The target was the SUKH-3 domain containing protein.

Target sequence: MTASSASYDRSSATRFPGPVDSALRTAGWEPGRWDIKQAEYWADALRDHTTPAGHRHTVFPAAVEAWAEFGGLTLSAPGPGRQTAPTAVRVDPLTGLHLARTFADLGRALSTQLSPLGAGTDGASHLAIDLEGRVYLVDHTGDWYLGSGLDEALTLLLTGLQPARLTTG

Starting minibinder sequence: MSEIIAVLRFLRATEGKIMPPEERTQSNRFILMTLDTLEYQLALRGKENSPETQELRVELELIQEARRIFDRIVANQ

Predicted complex (target, then binder):
């Protein structure tokens, strides 16, 4: 029974597997992290950007919340990965500032809206979050579903689990 | 430079070809993301190093040609 408020400070140890929790804390995350001013800056930057072809980003609460808690962190896998070699990721919506059309196209295919979330540090993959907090990855091999929320997505990425390929279209 | 040439070759080779719908959809999304990324990287190089050079102008023209082919492919689906 974890509904008790008495375990708030301690329940963070069960939120992520131990190695993932350690990697997050090494990168600067801690339970209760909430940089709302940085998240609001990113929201403004995204709203103010228009691609040369006129595409604009969407911004919504699930994205702002993800940025406020995890934004600005560069996360490295604690080990070699269970199913795939993990890639270090940066949570920073500006890494996808130029991808408003790409995310609008994927959002239409998924019947949702997408905001940028971050990228792999090698620059080869991009992360997005939807209206309900679901997390996706786009790279040269396809579109991928990473989880129903950032906790699941970060755990998958940092432990090297195989994501589900999306068949959109 | 070599990445945009590879994209152009792919687009020219596949325009008008029959592809399975899922393969076409995935190819289109990857190409779109790649072209957006190359254009953005080009803009950053223009700001960082100097006003326009001959190489930057040529690369932009190649990106614009690739976009024209891509748009034709999408429109004909």
């Amino acid at each position: 029974m974890t509904a008790s408020s008495a375990s708030y400070d301690r329940s963070s140890a069960t939120r992520f597997p131990g190695p993932v929790d350690s990697a997050l804390r090494t990168a600067g995350w801690e339970p209760g992290r909430w940089d709302i001013k940085q998240a609001e800056y990113w929201a403004d930057a995204l709203r103010d950007h228009t691609t040369p072809a006129g595409h604009r980003h969407t911004v919504f609460p699930a994205a702002v919340e993800a940025w406020a808690e995890f934004g600005g962190l560069t996360l490295s896998a604690p080990g070699p990965g269970r199913q795939t070699a993990p890639t270090a990721v940066r949570v920073d919506p500006l890494t996808g500032l130029h991808l408003a059309r790409t995310f609008a196209d994927l959002g239409r295919a998924l019947s949702t809206q997408l905001s940028p979330l971050g990228a792999g540090t090698d620059g080869a993959s991009h992360l997005a979050i939807d209206l309900e907090g679901r997390v996706y990855l786009v790279d040269h091999t396809g579109d991928w579903y990473l989880g129903s929320g950032l906790d699941e997505a970060l755990t998958l990425l940092l432990t090297g689990l195989q994501p589900a390929r999306l068949t959109t279209g | 430079m070599s990445e945009i040439i590879a994209v152009l070759r792919f687009l020219r080779a596949t325009e008008g070809k029959i592809m399975p719908p899922e393969e076409r959809t995935q190819s289109n999304r990857f190409i779109l993301m790649t072209l957006d990324t190359l254009e953005y990287q080009l803009a950053l190089r223009g700001k960082e190093n100097s006003p326009e050079t001959q190489e930057l102008r040529v690369e932009l023209e190649l990106i614009q040609e690739a976009r024209r082919i891509f748009d034709r492919i999408v429109a004909n689906q």

All structures and binding outcomes described here were computed, and none was measured experimentally.

The first step changed Arg9 to Glu in the binder's first helix, and the variant was predicted to outperform the starting design by a wide margin. Neither side chain made steady contact with the target. Elsewhere, the binder's Ser27 gained a backbone hydrogen bond to the target's His140, and its Arg29 packed against the target's Thr102 and Asp105, while some packing by the binder's Glu22 and Met33 was lost. The charge reversal may have acted indirectly, through the binder's fold or overall charge. Glu9 was retained, making this design the parent for further mutation.

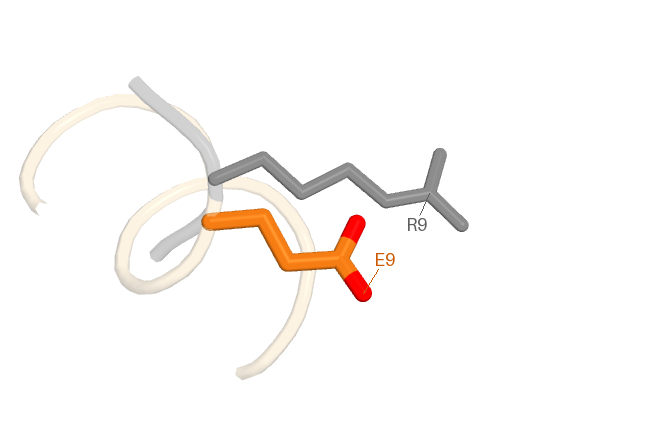
Binder Arg9 to Glu, with the old side chain gray and the new one orange; target residues are blue in the close-ups, but none is near enough to appear here. In every panel, a dashed line is a polar contact in that particular model; the discussion ignores those that don't recur across predictions.

The effect of Glu61 to Ala, in the third helix, was a large reduction in predicted binding relative to the parent. This position also lacked steady target contact, yet the binder lost the Ser27 hydrogen bond and the packing of Arg29 against the target's Thr102 and Val138. Glu61 may have supported the binder's own structure, and the mutation was discarded.

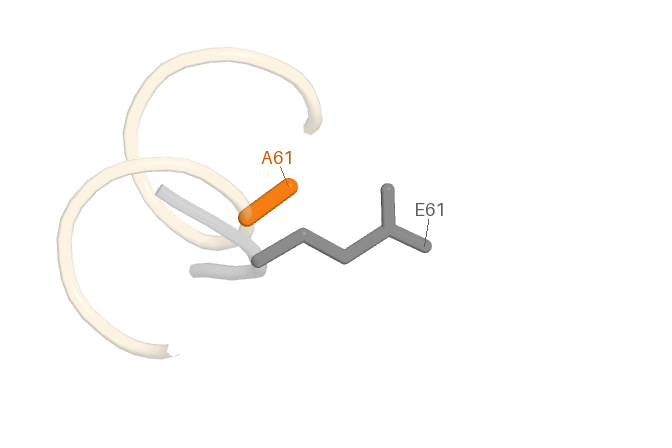
Binder Glu61 to Ala, with no target residue close enough to draw.

Introducing Arg29 to Asp into the second helix greatly decreased the predicted affinity. The arginine had formed salt bridges with the target's Asp105 and Asp143, hydrogen-bonded to its Thr168 and packed against its Thr102, Leu106 and Val138. Aspartate reached only Asp143, bringing like charges together. This acidic patch evidently suited a long, positive side chain, and Arg29 stayed.

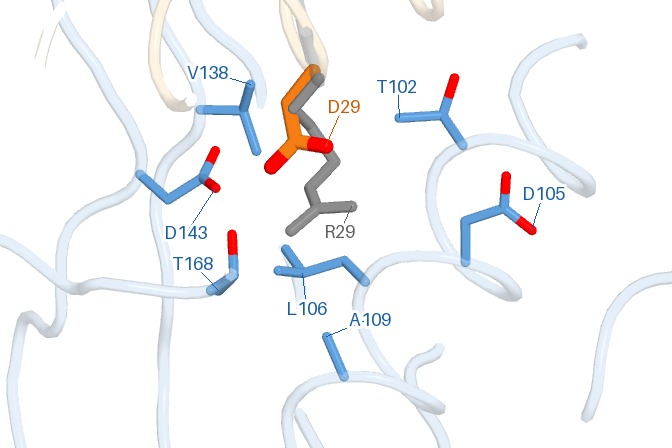
Binder Arg29 to Asp, near target Thr102, Asp105, Leu106, Val138, Asp143 and Thr168.

The variant carrying Phe30 to Met, at the next position along the helix, fell far short of the parent in the prediction. Phenylalanine had packed against the target's loop residues Asp139 and His140, whereas methionine touched only His140, and the binder's Ser27 lost its hydrogen bond. A flat aromatic ring probably made a better partner for the histidine than a flexible chain did. Phe30 was kept.

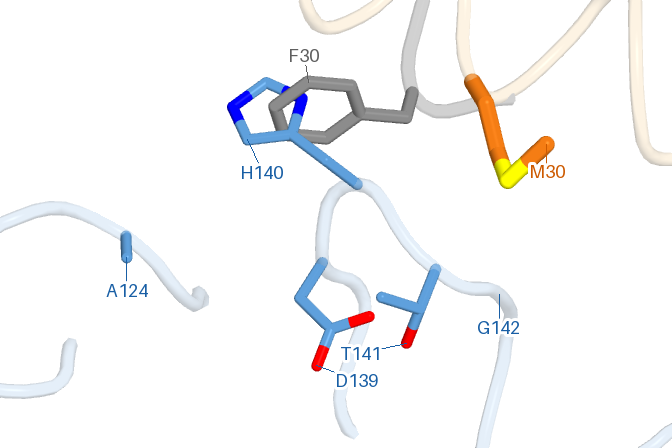
Binder Phe30 to Met, beside target Asp139, His140 and Thr141.

For Asp36 to Tyr, also in the second helix, the computed effect was a large loss of binding. Aspartate had hydrogen-bonded to both the backbone and the side chain of the target's Thr102. With tyrosine, the binder could not be placed reliably on the target. A bulky ring was presumably a poor substitute for a carboxylate at this polar site, and the mutation was rejected.

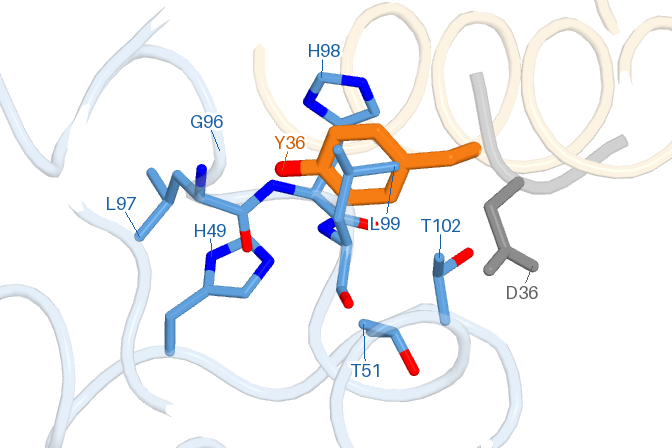
Binder Asp36 to Tyr, with the variant laid onto the parent's pose near target His98, Leu99 and Thr102.

Changing Ser2 to Ala, at the start of the first helix, lowered the predicted affinity. Neither residue engaged the target steadily, although the binder again lost the Ser27 hydrogen bond and the packing of Arg29 on the target's Thr102. Serine often caps the beginning of a helix, but the contacts themselves did not explain the result. The parent was unchanged.

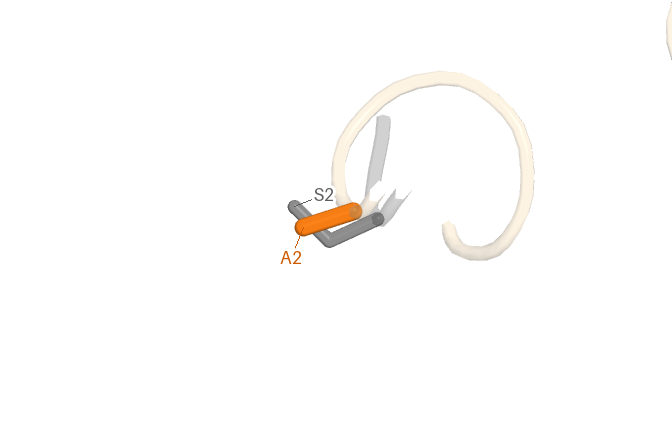
Binder Ser2 to Ala, with no target residue within drawing distance.

With Asp36 to Glu, the binder was predicted to surpass the parent by a large margin. Glutamate preserved the hydrogen bonds to the target's Thr102, added one to the backbone of its Arg101, and packed against its Leu99 and Arg101. The extra methylene group probably let the carboxylate sit better against the first turn of this target helix, where exposed backbone amides typically welcome a negative charge.

The pose also shifted. The binder's Arg24 and Thr25 gained hydrogen bonds to the backbone of the target's Gly169 and Thr168, respectively, and its Gln26 packed on the target's Thr141. In exchange, the binder gave up the Ser27 hydrogen bond and some Arg29 packing. The design with Glu9 and Glu36 became the parent.

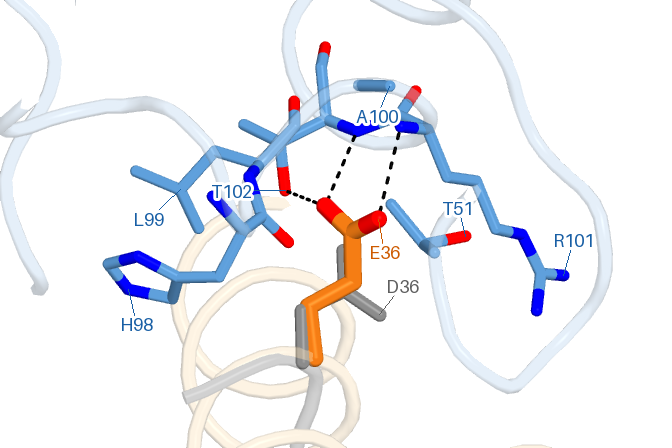
Binder Asp36 to Glu, beside target Leu99, Ala100, Arg101 and Thr102.

The modelled effect of Glu36 to Trp was a sharp reduction in binding. The glutamate's hydrogen bonds to the target's Arg101 and Thr102 gave way to a prediction with no dependable binding arrangement. Like tyrosine, tryptophan was probably too bulky, and it lacked a carboxylate to accept those bonds. Glu36 remained.

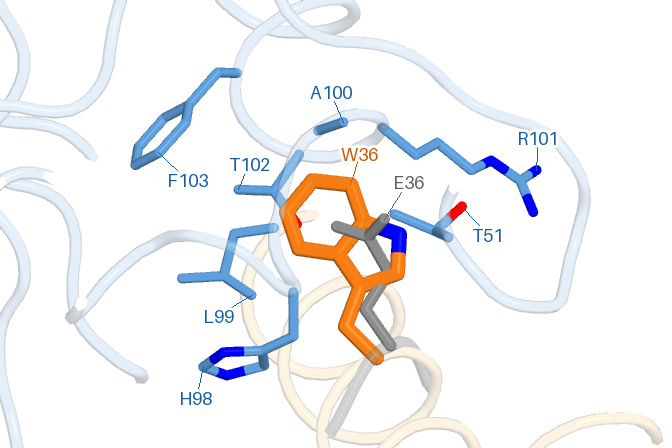
Binder Glu36 to Trp, with the variant superimposed on the parent's pose near target Leu99, Arg101 and Thr102.

Introducing Leu32 to Val, one helical turn earlier, substantially decreased the expected affinity. Leucine had packed against the target's Arg101 and Asp105, but the shorter valine reached only Arg101. The binder's Arg29 also lost its salt bridge to Asp105, and its Arg24 and Gln26 lost contacts, although its Met33 gained packing. Valine's shorter reach and lower helix propensity may both have contributed, and leucine was retained.

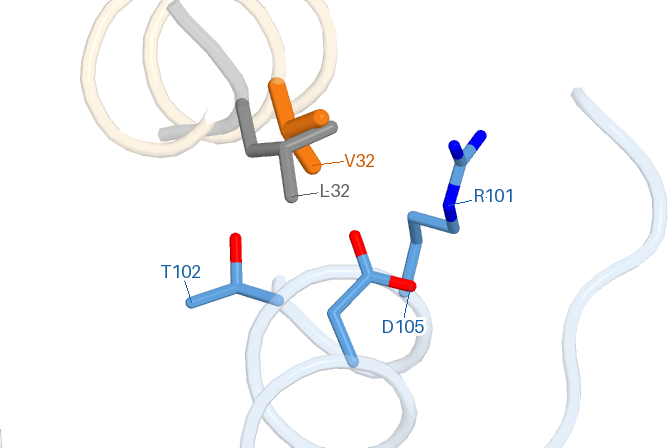
Binder Leu32 to Val, facing target Arg101, Thr102 and Asp105.

In the next step, Phe30 to Trp gave a variant predicted to roughly match the parent. Both rings packed on the target's His140. The binder's Thr34 gained a hydrogen bond to that histidine, while its Met33 lost packing on the target's Thr102. Together with the methionine result, this suggested that aromatic character mattered more than ring size. The mutation was not adopted.

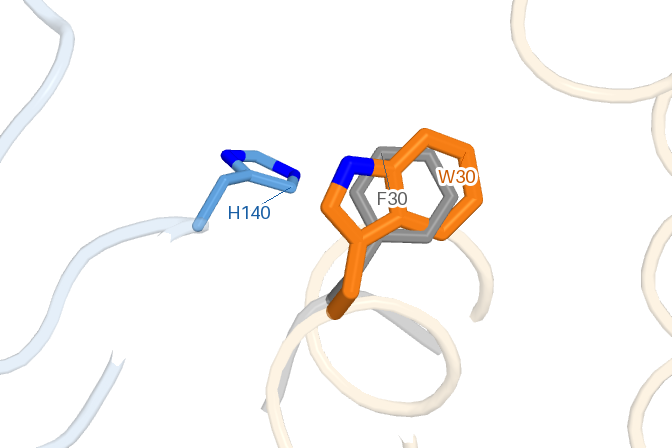
Binder Phe30 to Trp, next to target His140.

The effect of Glu36 to Ile was a reduction in predicted binding. Isoleucine could not reproduce the side-chain hydrogen bonds to the target's Arg101 and Thr102, and the binder took a different pose, with this residue against the target's Phe60, Pro61 and Val64. The relocation suggested that the carboxylate helped determine where the binder docked. The parent kept Glu36.

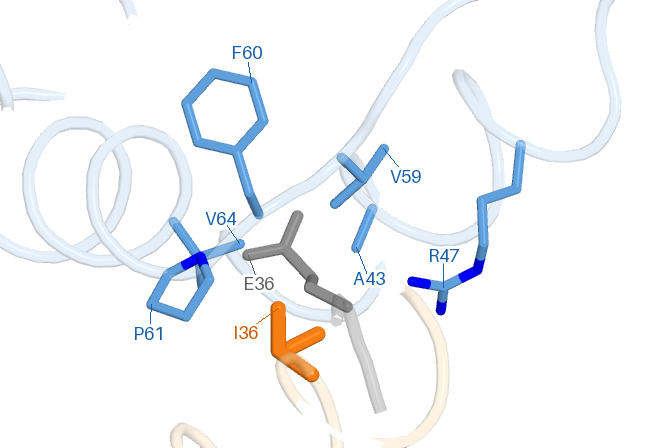
Binder Glu36 to Ile, with the parent laid onto the variant's pose near target Phe60, Pro61 and Val64.

Mutating Tyr40 to Gly, further along the second helix, greatly weakened the computed affinity. Tyrosine had packed against the target's His98, which glycine hardly reached. The binder's Arg24, Thr25 and Asn28 also lost hydrogen bonds, although its Arg29 found new ones to the target backbone. Removing the ring and loosening the helix with glycine could each have contributed. Tyr40 was kept.

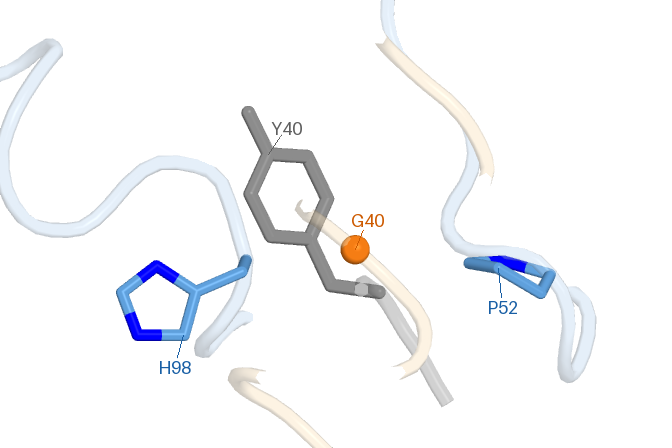
Binder Tyr40 to Gly, near target Pro52 and His98.

The variant with Arg67 to His, in the third helix, was predicted to outperform the parent. The binder's arginine had stood close to the target's Arg101, pairing positive charges. Histidine, shorter and mostly neutral, only grazed that residue. No other contact changed, so relief of repulsion was the likeliest explanation. His67 joined Glu9 and Glu36 in the new parent.

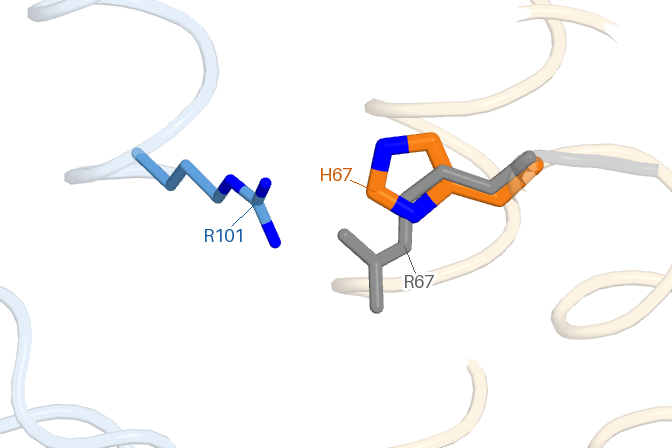
Binder Arg67 to His, opposite target Arg101.

The predicted effect of Thr37 to Ser, in the second helix, was essentially neutral. Threonine had only brushed the target's His98 and Leu99, and serine brushed His98 alone. The binder's Glu36 lost a hydrogen bond that it made in this parent to the backbone of the target's Ala100, without apparent cost. Position 37 seemed to contribute little, and the parent stood.

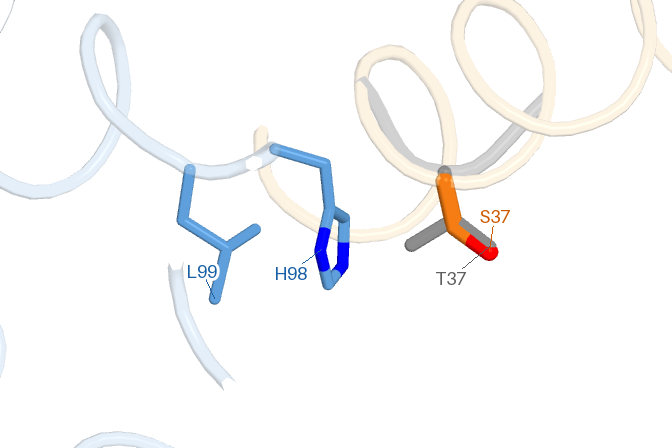
Binder Thr37 to Ser, near target His98 and Leu99.

Introducing Glu36 to Arg caused a large drop in predicted affinity. Glutamate had hydrogen-bonded along the target backbone from Ala100 to Thr102, whereas the arginine variant had no convincing pose. A hydrogen-bond donor was presumably mismatched with the backbone amides, and its positive charge would have approached the target's Arg101. The mutation was discarded.

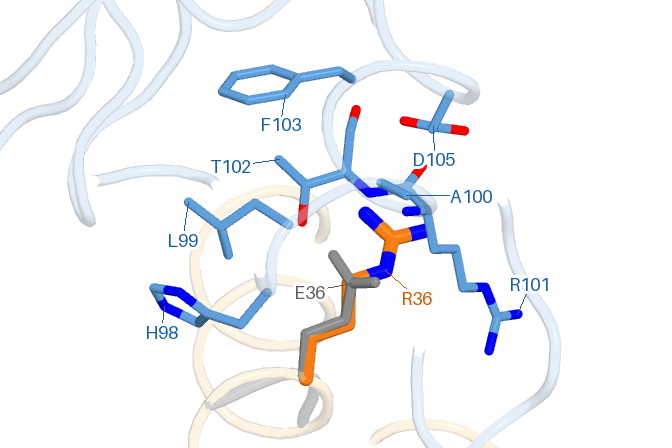
Binder Glu36 to Arg, with the variant placed on the parent's pose near target Ala100, Arg101 and Thr102.

With Gln26 to Glu, in the second helix, the design was computed to underperform the parent severely. Both side chains packed on the target's Thr141. The binder's Arg24 and Arg29 lost packing on the target's Gly169 and Val138, respectively, while its Thr34 gained a hydrogen bond to the target's His140. A negative charge may have been unwelcome near the loop bearing the target's Asp139 and Asp143, though the contacts showed no direct repulsion. Gln26 stayed.

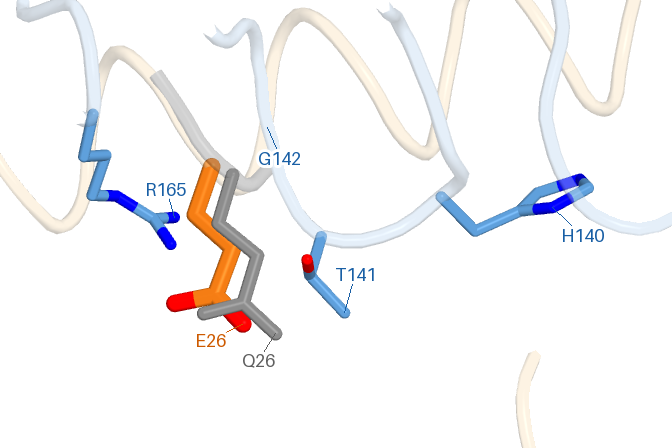
Binder Gln26 to Glu, near target His140, Thr141, Gly142 and Arg165.

For Glu3 to Tyr, in the first helix, the outcome was a reduction in modelled binding. Glutamate had made only marginal contact with the target's His140, and tyrosine made no steady contact. So small a difference did not account for the result. Glu3 was retained.

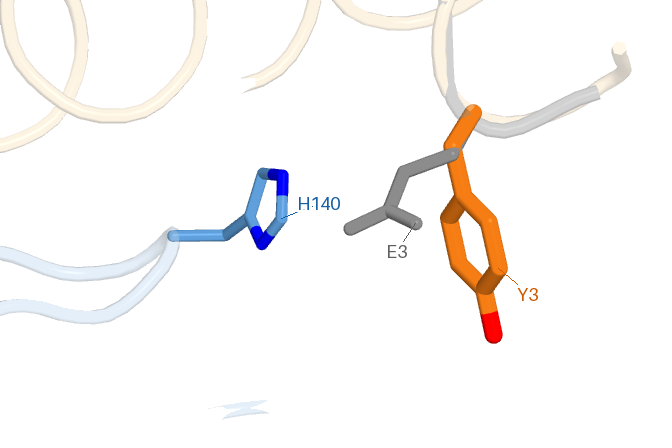
Binder Glu3 to Tyr, with target His140.

Introducing Thr37 to Tyr left the predicted affinity about the same. Despite its size, tyrosine merely grazed the target's His98. The binder's Glu36 gained packing on that histidine but lost its bond to the target's Ala100, and the binder's Met33 lost packing on the target's Thr102. Tolerance of both serine and tyrosine suggested a position at the edge of the interface. Thr37 remained.

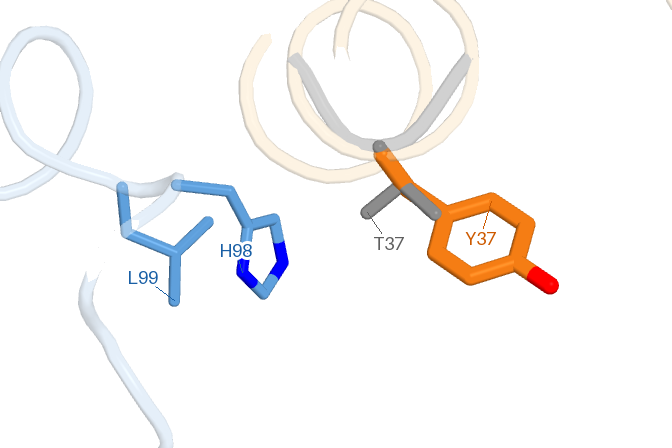
Binder Thr37 to Tyr, alongside target His98 and Leu99.

The best design overall therefore combined Arg9 to Glu, Asp36 to Glu and Arg67 to His. It was predicted to bind far better than the starting design, through a confidently modelled interface.

Final minibinder sequence: MSEIIAVLEFLRATEGKIMPPEERTQSNRFILMTLETLEYQLALRGKENSPETQELRVELELIQEAHRIFDRIVANQ

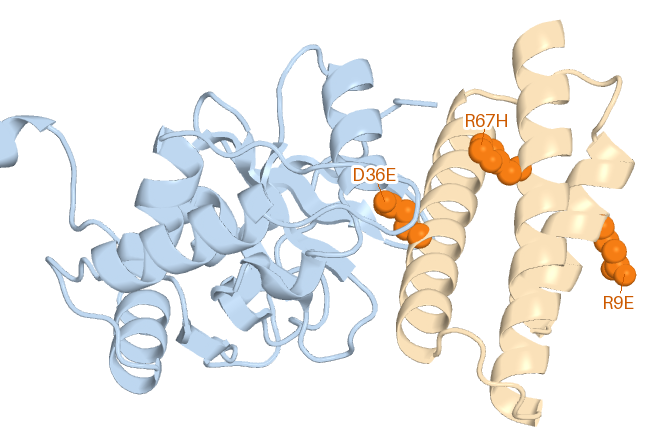
The whole final complex, with the target pale blue, the binder pale orange and the side chains that differ from the start shown as orange spheres.

The predictions favored a binder whose second helix carried the interface through complementary polar side chains. At binder position 36 they favored glutamate, which reached the target backbone from Ala100 to Thr102 and the Thr102 side chain. Aspartate served less well, isoleucine changed the pose, and tyrosine, tryptophan and arginine left no reliable one. At position 29 they favored arginine, bridging the target's Asp105 and Asp143.

Around these anchors, the preferred binder residues were an aromatic at position 30 against the target's His140, leucine at 32 against its Arg101 and Asp105, tyrosine at 40 against its His98, and neutral glutamine at 26 beside its Thr141. The binder's Met33 packed centrally but was never varied, and position 37 was permissive. The predictions disfavored acidic residues at binder positions 26 and 29, shortened side chains at 32 and 40, and positive charge facing the target's Arg101. They also favored Ser2, Glu3, Glu9 and Glu61 in the binder over the alternatives tried, so residues with little or no target contact could not be assumed free to change.